Mutating a minibinder against pyridoxamine 5'-phosphate oxidase

A phenylalanine in a proline-rich loop marks this site on pyridoxamine 5'-phosphate oxidase from Caulobacteraceae. Beside it lie a helix and several strands that offer both hydrophobic side chains and backbone hydrogen bonds. Every structure and outcome described here was computed, and none was measured.

Target sequence: MPAPHLTTASLQAKIFALLDDRHLMALATNRPDGWPQVTLVNYFRLEQSLYFLVATDSQKLANIKRDPRVSIAIGAGKTGPYSLSMAAQASEVTDFDQVERLNRTIQTLPQASGFTPHPGTSSVVLLQARPSIITLMDYAEPPGHRETVKVVESVSFERL

Starting binder, 63 residues: MAWVDENGDLHFKTDDGDILIVLPSGPAAVVAAKILFRSLMPDIDPEEYDRIMKKFEEAREKQ

Modelled complex:
């Protein structure tokens, strides 16, 4: 009944499938006083990155500009009792080549329905979170199972 | 609804009418606009979408 340990490629595919099954992440940013700020943010995945919109006058954008390290949690969804925890760096999307690739690609992506607008009037910017460490937590098997990977290259993972 | 104002900024007013999102020009503004249209106005008439996006893109080129 238990399958052998997942290969690195199979684990990567599973992580990507789980990211695509969800649309909301808990995003932790670093306040100047050292108290983490946690908010819920809609996202979409392209390759190994998560993209999300934030208000330009938001505390989370100010935190990210000062310290780009963020932590991310993505909870269980429809595809089973799995969650993801990530260490990542976030930055505003400004590179012309990246913008052109995103512009061409996003038109074909199905993922849009989960975005929830923030209340009131606000200007928004697009941010990219680039994970460096991803932990998959699998609660389907007692007592729970955990797999941790390091993101080594822009398109590959390395099992830790 | 969505429109481009005289400064070239793209505005969205949500169906409940109380939320106004303004998307000023910037390097990733077209990508952000596409995300917002897909989320806030998934049923927009394609010709209207194309007209608004063209106007938004042209306004950015002048900046």
């Amino acid at each position: 009944m238990p399958a052998p340990h997942l290969t690195t490629a199979s684990l990567q595919a599973k992580i990507f499938a789980l990211l695509d099954d969800r649309h909301l992440m808990a995003l932790a940013t670093n306040r100047p006083d050292g108290w983490p700020q946690v908010t819920l943010v809609n996202y979409f995945r392209l390759e190994q990155s998560l993209y999300f919109l934030v208000a330009t006058d938001s505390q989370k954008l100010a935190n990210i500009k000062r310290d780009p390290r963020v932590s991310i949690a993505i909870g269980a969804g429809k595809t089973g009792p799995y969650s993801l925890s990530m260490a990542a760096q976030a930055s505003e999307v400004t590179d012309f080549d990246q913008v052109e690739r995103l512009n061409r690609t996003i038109q074909t992506l199905p993922q849009a329905s989960g975005f929830t607008p923030h209340p009131g009037t606000s200007s928004v910017v697009l941010l990219q979170a680039r994970p460096s460490i991803i932990t998959l937590m699998d609660y389907a098997e007692p007592p729970g199972h955990r797999e941790t990977v390091k993101v080594v290259e822009s398109v590959s993972f390395e099992r830790l | 609804m969505a429109w481009v104002d005289e400064n070239g900024d793209l505005h969205f007013k949500t169906d409940d009418g109380d939320i106004l999102i303004v998307l000023p020009s910037g390097p990733a503004a077209v990508v952000a606009a596409k995300i917002l249209f897909r989320s806030l106005m998934p049923d927009i008439d394609p010709e209207e979408y194309d007209r608004i996006m063209k106007k938004f893109e042209e306004a950015r080129e002048k900046q």

The binder began with its third strand against target residues Gly120 to Val124, and its first helix against target Leu53, Ile106 and Phe115. Each trial mutated the baseline, the best design so far. Mutated residues always belong to the binder, and the partners they touch to the target.

Trial 1 combined L20F and K34R. Leu20, in the strand, had packed against Thr121 and made backbone hydrogen bonds with Gly120 and Ser122. Lys34, in the helix, had hydrogen-bonded to Asn103 and touched Ile106 and Gln107. The pair ranked better and became the baseline. Phe20 now lay against Phe115 and Pro117, while Arg34 kept only Ile106. The strand also shifted its backbone pairing, with binder Val22 releasing Ser122 and binder Ile21 bonding to Ser123 and Val124. Ring-against-ring packing may have helped, but neither mutation was tried alone.

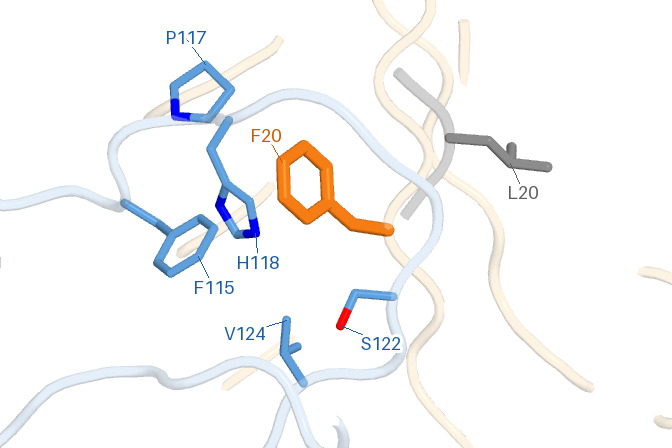
L20F near target Phe115, Pro117 and Val124, with the old binder laid onto the new pose, the old side chain gray, the new one orange and target residues blue. Here and below, any dashes link polar atoms that lie close in one sampled model; only those that persist from model to model count as bonds in the text.

Trial 2 made F20E, I21L and V31A. Phe20 had touched Phe115 and Pro117, Ile21 had bonded to the target strand, and the helix residue Val31 had packed against Leu102, Asn103 and Leu126. The set was predicted to be strongly deleterious, and no reliable complex emerged. Putting a charge in place of the ring and shortening Val31 could each have cost hydrophobic contact.

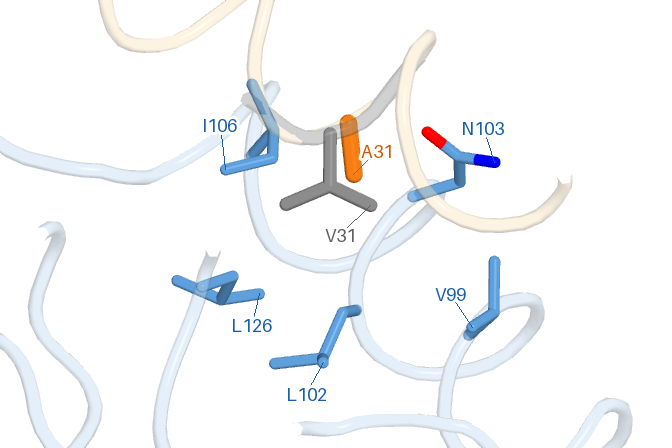
V31A, laid onto the baseline pose, near target Leu102, Asn103 and Leu126.

Trial 3 introduced F20L, L23I and I35D. Phe20 had rested on the target loop, Leu23 had grazed Ser123, and Ile35, in the helix, had packed against Leu53 and Ile106. The variant ranked far worse and could not be placed with confidence. Aspartate is the likeliest cause, since burying a carboxylate strips away its water without supplying a partner.

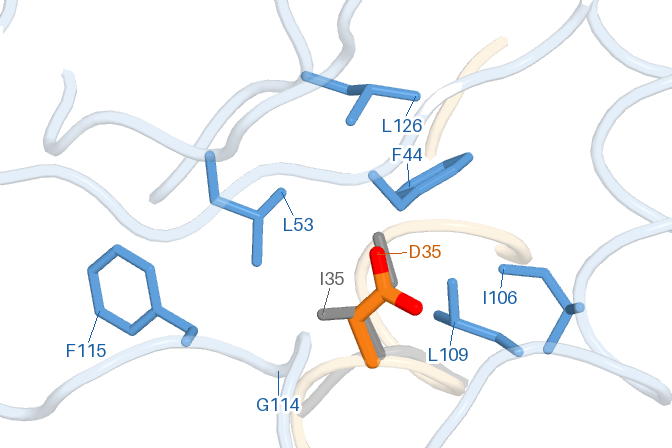
I35D, laid onto the baseline pose, near target Phe44, Leu53 and Ile106.

Trial 4 tested I19Y, I21T and A28L. Ile19 had brushed Thr121, Ile21 had paired with the target strand, and Ala28, in the loop before the helix, had sat against Val93 and Leu126. These were expected to hurt badly, and the binder's position became uncertain. Leucine may have been too large for the alanine's space, though the strand mutations could also have contributed.

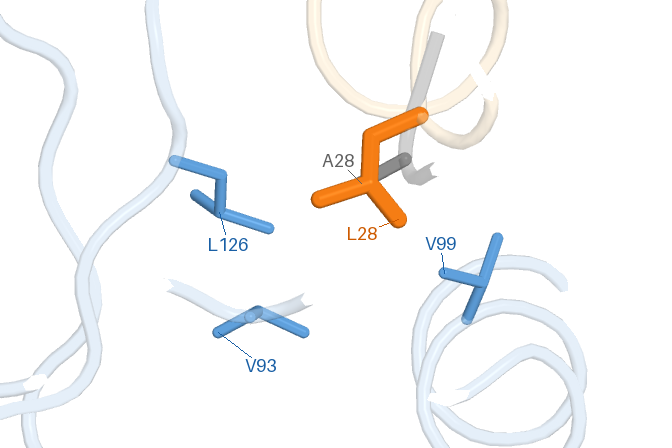
A28L near target Val93, Val99 and Leu126.

Trial 5 brought together F20W, A28F and V30I. Phe20 had contacted Phe115 and Pro117, Ala28 had contacted Val93 and Leu126, and Val30, in the helix, had only skimmed Asn103. The result was computed to be highly unfavorable, with no dependable pose. All three side chains grew, which suggests crowding without locating it.

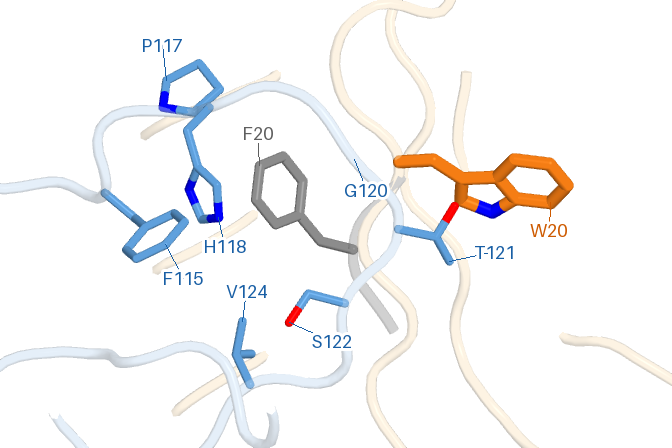
F20W, laid onto the baseline pose, near target Phe115, Pro117 and Val124.

Trial 6 paired V22N with I35K. Val22 had lightly touched Val124 from the strand, and Ile35 had lain against Leu53 and Ile106. The design ranked far worse and lacked a trustworthy pose. Lysine probably brought charge into a greasy pocket, while asparagine suits a strand less well than valine does.

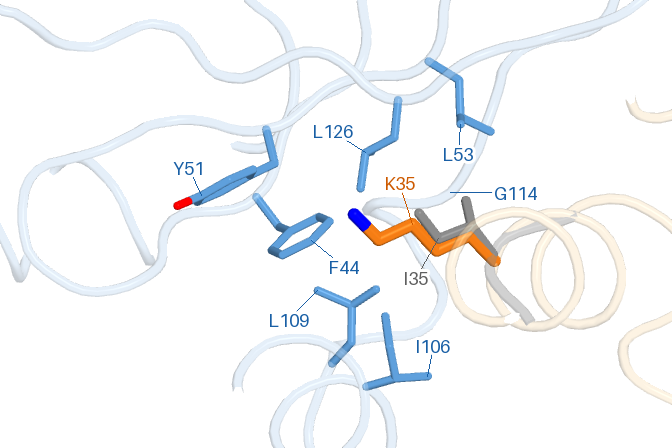
I35K, laid onto the baseline pose, near target Phe44, Leu53 and Ile106.

Trial 7 made the single mutation R34E, where arginine had packed against Ile106. It was predicted to be severely deleterious, leaving no credible complex. Glutamate reverses the charge and has a shorter hydrocarbon stem to lay across Ile106. Either could matter, although no lost salt bridge explains the result.

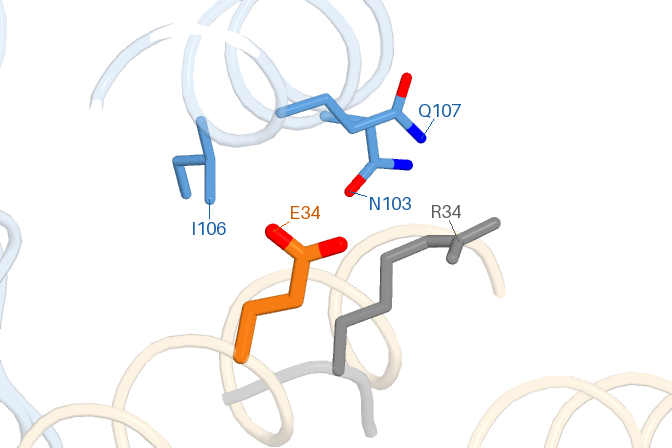
R34E near target Asn103, Ile106 and Gln107.

Trial 8 tried A28F alone, replacing the methyl group that had touched Val93 and Leu126. It ranked far worse, and the binder found no clear placement. This mutation was therefore damaging enough without its companions from trial 5. A hydrophobic surface can welcome a methyl group and still lack room for a ring.

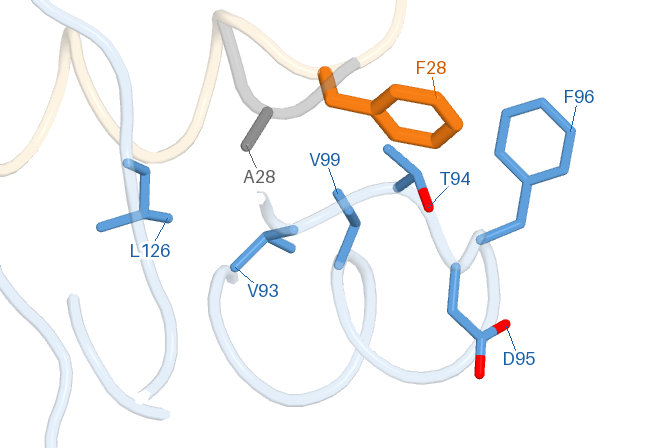
A28F near target Val93, Phe96, Val99 and Leu126.

Trial 9 combined I19M and I35Q. Ile19 had made slight contact with Thr121, and Ile35 had packed against Leu53 and Ile106. The pair was expected to hurt greatly and gave no reliable pose. Glutamine is uncharged, but its amide still needs hydrogen bonds that these partners' side chains cannot provide, making it the likelier cause.

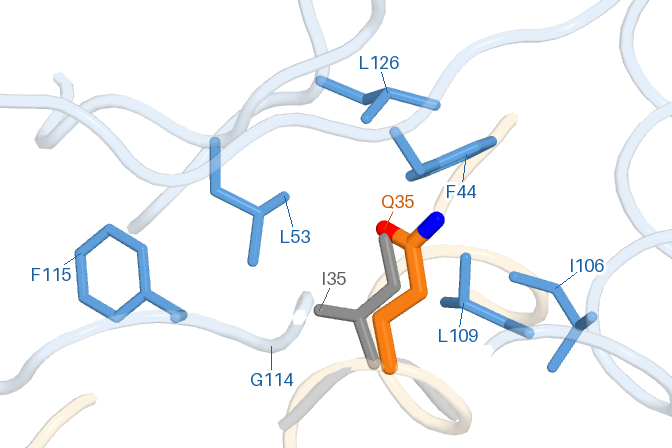
I35Q, laid onto the baseline pose, near target Phe44, Leu53 and Ile106.

Trial 10 made F20Y, R38K and L40Y. Phe20 had touched Phe115 and Pro117, and Leu40, in the helix, had touched Pro117. Nearby Arg38 had packed on Leu109 and hydrogen-bonded to Gln111 and the backbone of Ile106 and Leu109. The variant ranked worse. Tyr20 moved to Thr121, Tyr40 stayed on Pro117, and Lys38 touched Ile106 but bonded only to Leu109. Lysine cannot span backbone carbonyls as arginine's broad tip can, and the lost ring contact with Phe115 may have added to the cost.

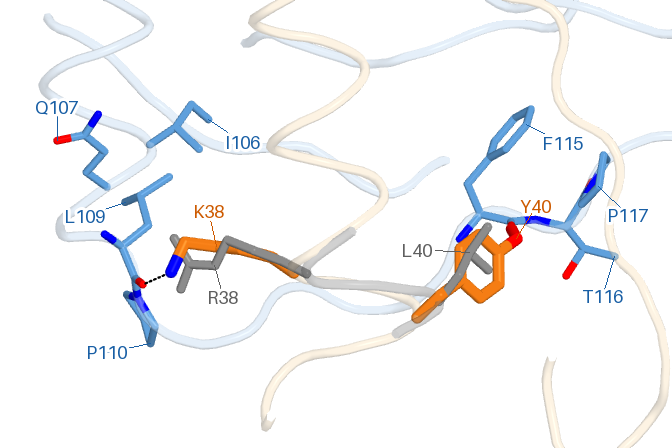
R38K and L40Y near target Ile106, Leu109, Phe115 and Pro117.

Trial 11 introduced G26R at a loop position that had made no lasting contact. It was predicted to be beneficial and was carried forward as the baseline. Arg26 formed a salt bridge with Glu92 and packed against Val125, while binder Ile21 gained contact with Ser123. The long side chain apparently reached surface that glycine had left unused.

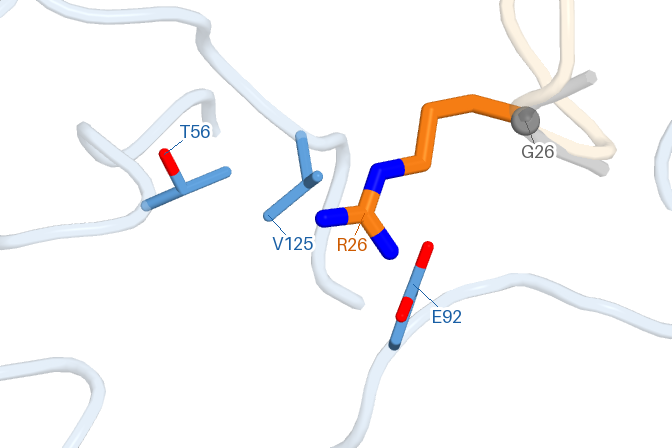
G26R near target Thr56, Glu92 and Val125.

Trial 12 tested V30F and I35M. Val30 had grazed Asn103, and Ile35 in this baseline had packed against Phe44, Leu53 and Ile106. The pair was computed to be very unfavorable. Phe30 still only grazed Asn103, whereas Met35 added Phe52 and Leu126. Meanwhile binder Ile21 lost its backbone pairing with Val124, and binder Asp18 and Phe20 paired with Ser122. The extra bulk may have pushed the strand out of register, outweighing the added contacts.

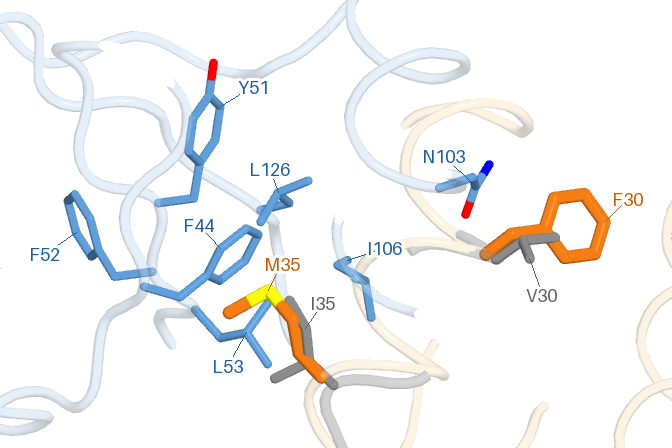
I35M and V30F near target Phe44, Leu53, Asn103 and Ile106.

Trial 13 made A28I, again at the alanine against Val93 and Leu126. It ranked far worse, with no convincing placement. Like the failures with leucine and phenylalanine, this suggested a tight limit on size.

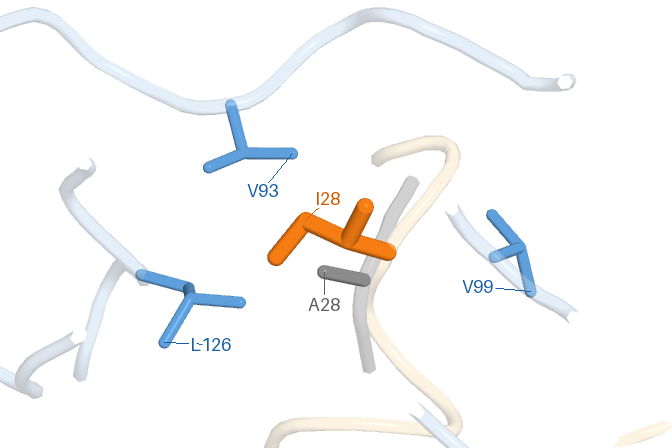
A28I near target Val93, Val99 and Leu126.

Trial 14 combined D18E, I35V and R38Y. Asp18, in the strand, had no steady partner, Ile35 had touched Phe44, Leu53 and Ile106, and Arg38 had bonded to the backbone of Leu109 and Pro110. The set was expected to hurt. Glu18 only brushed the Phe115 loop, Val35 kept the same partners, and binder Val31 lost Asn103. Tyr38 packed on Leu109 without the hydrogen bonds, a plausible cause, though valine may also have filled its pocket less well.

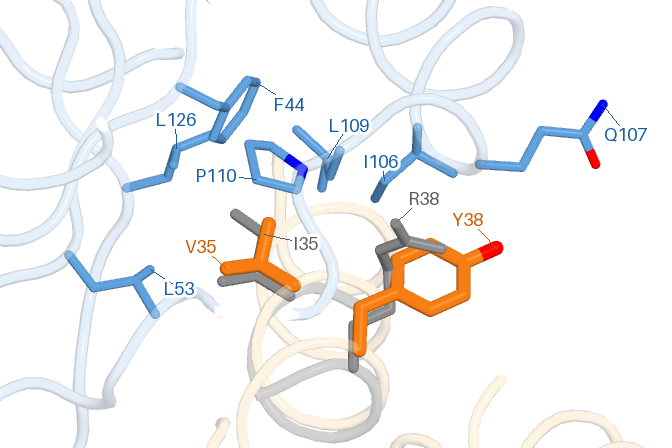
R38Y and I35V near target Leu53, Ile106, Leu109 and Pro110.

Trial 15 tried V22W, where valine had made only glancing contact with Val124. It was predicted to be strongly deleterious. Trp22 packed against Ser123, but binder Ile21 and Leu23 lost that contact, and Ile21 lost its backbone pairing with Val124. The large ring seems to have pried the strands apart.

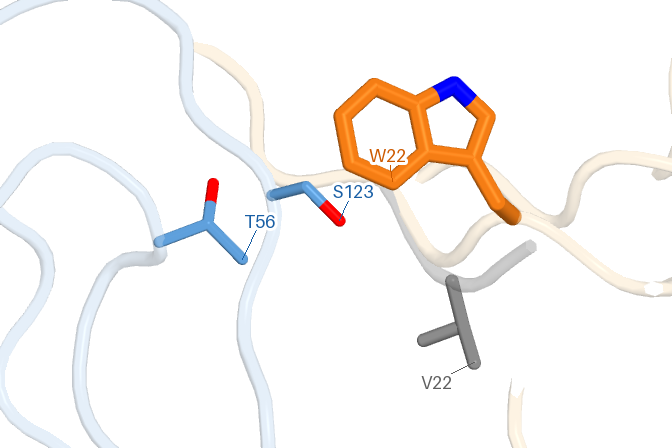
V22W, with the old binder laid onto the new pose, near target Thr56 and Ser123.

Trial 16 paired P27H with V30S. Pro27, in the loop, had packed against Thr94, and Val30 had skimmed Asn103. The variant ranked far worse and had no reliable pose. These modest contacts hardly explain it, but losing proline's rigidity or weakening the helix with serine might.

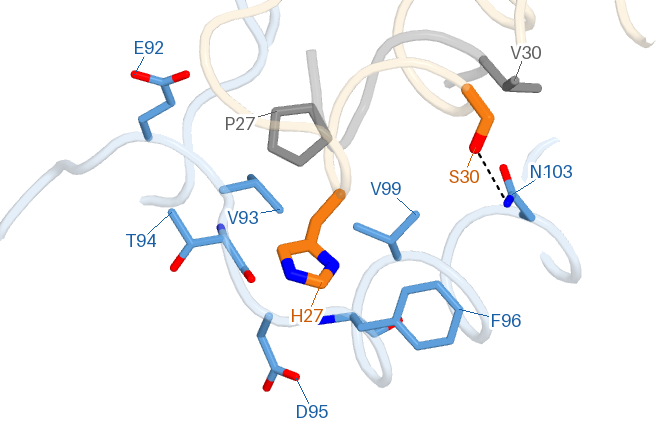
P27H and V30S near target Thr94, Val99 and Asn103.

Trial 17 made R26S, A32V and R34K. Arg26 had held Glu92 and touched Val125, Ala32 had barely reached Leu53 from the helix, and Arg34 had bonded to Asn103 and packed on Ile106. The set was computed to be favorable and became the baseline. Ser26 gave up the salt bridge, but Val32 packed against Leu53, Val124, Val125 and Leu126. Lys34 kept arginine's partners and added Gln107. Elsewhere, binder Ile21 gained backbone pairing with Ser122, and binder Ala28 lost Val93. Valine filling a gap is an appealing explanation, though it was never isolated.

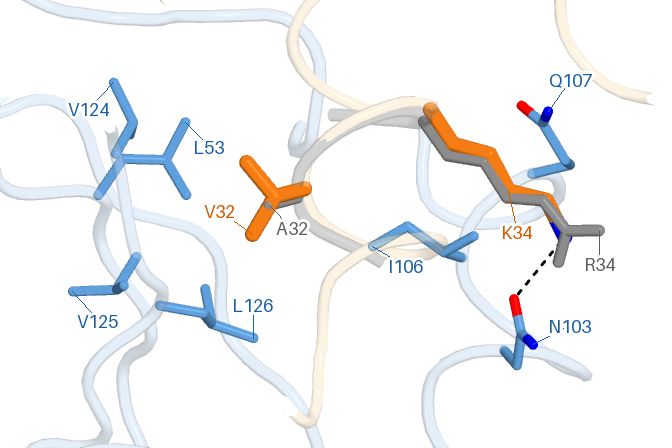
R34K and A32V near target Leu53, Asn103, Ile106, Val124 and Leu126.

That design was the best overall. It differed from the start by L20F, G26S and A32V, ranked far better, and had a confidently predicted interface.

Final binder: MAWVDENGDLHFKTDDGDIFIVLPSSPAAVVVAKILFRSLMPDIDPEEYDRIMKKFEEAREKQ

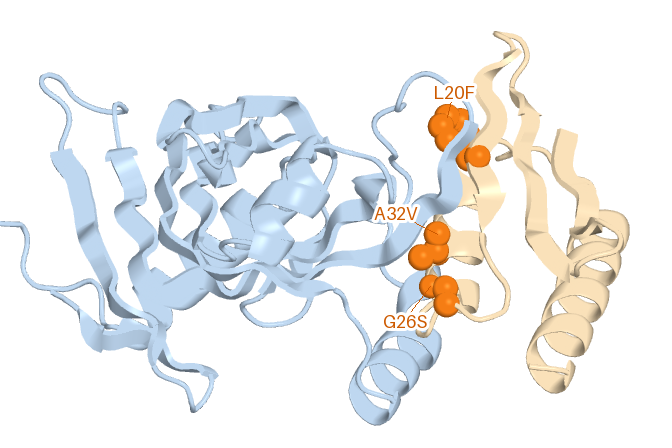
The final complex, with the target pale blue, the binder pale orange and side chains that differ from the start as orange spheres.

The predictions favor a binder whose strand pairs through Ile21 with target Ser122 and Val124, with Phe20 against target Phe115. They favor a helix that presents medium-sized hydrophobic residues, Val31, Val32, Ile35 and Leu36, to the surface around target Phe44, Leu53, Leu102, Ile106 and Leu126. At the rim, they favor lysine or arginine at binder position 34, near target Asn103, and arginine at 38 for the backbone around target Leu109. A salt bridge from binder position 26 to target Glu92 appeared useful but dispensable.

The clearest things to avoid are bulky replacements for binder Ala28, tryptophan at 22 and glutamate at 34. On evidence from combined mutations only, the predictions also favor keeping binder Pro27 and keeping polar or charged side chains out of position 35.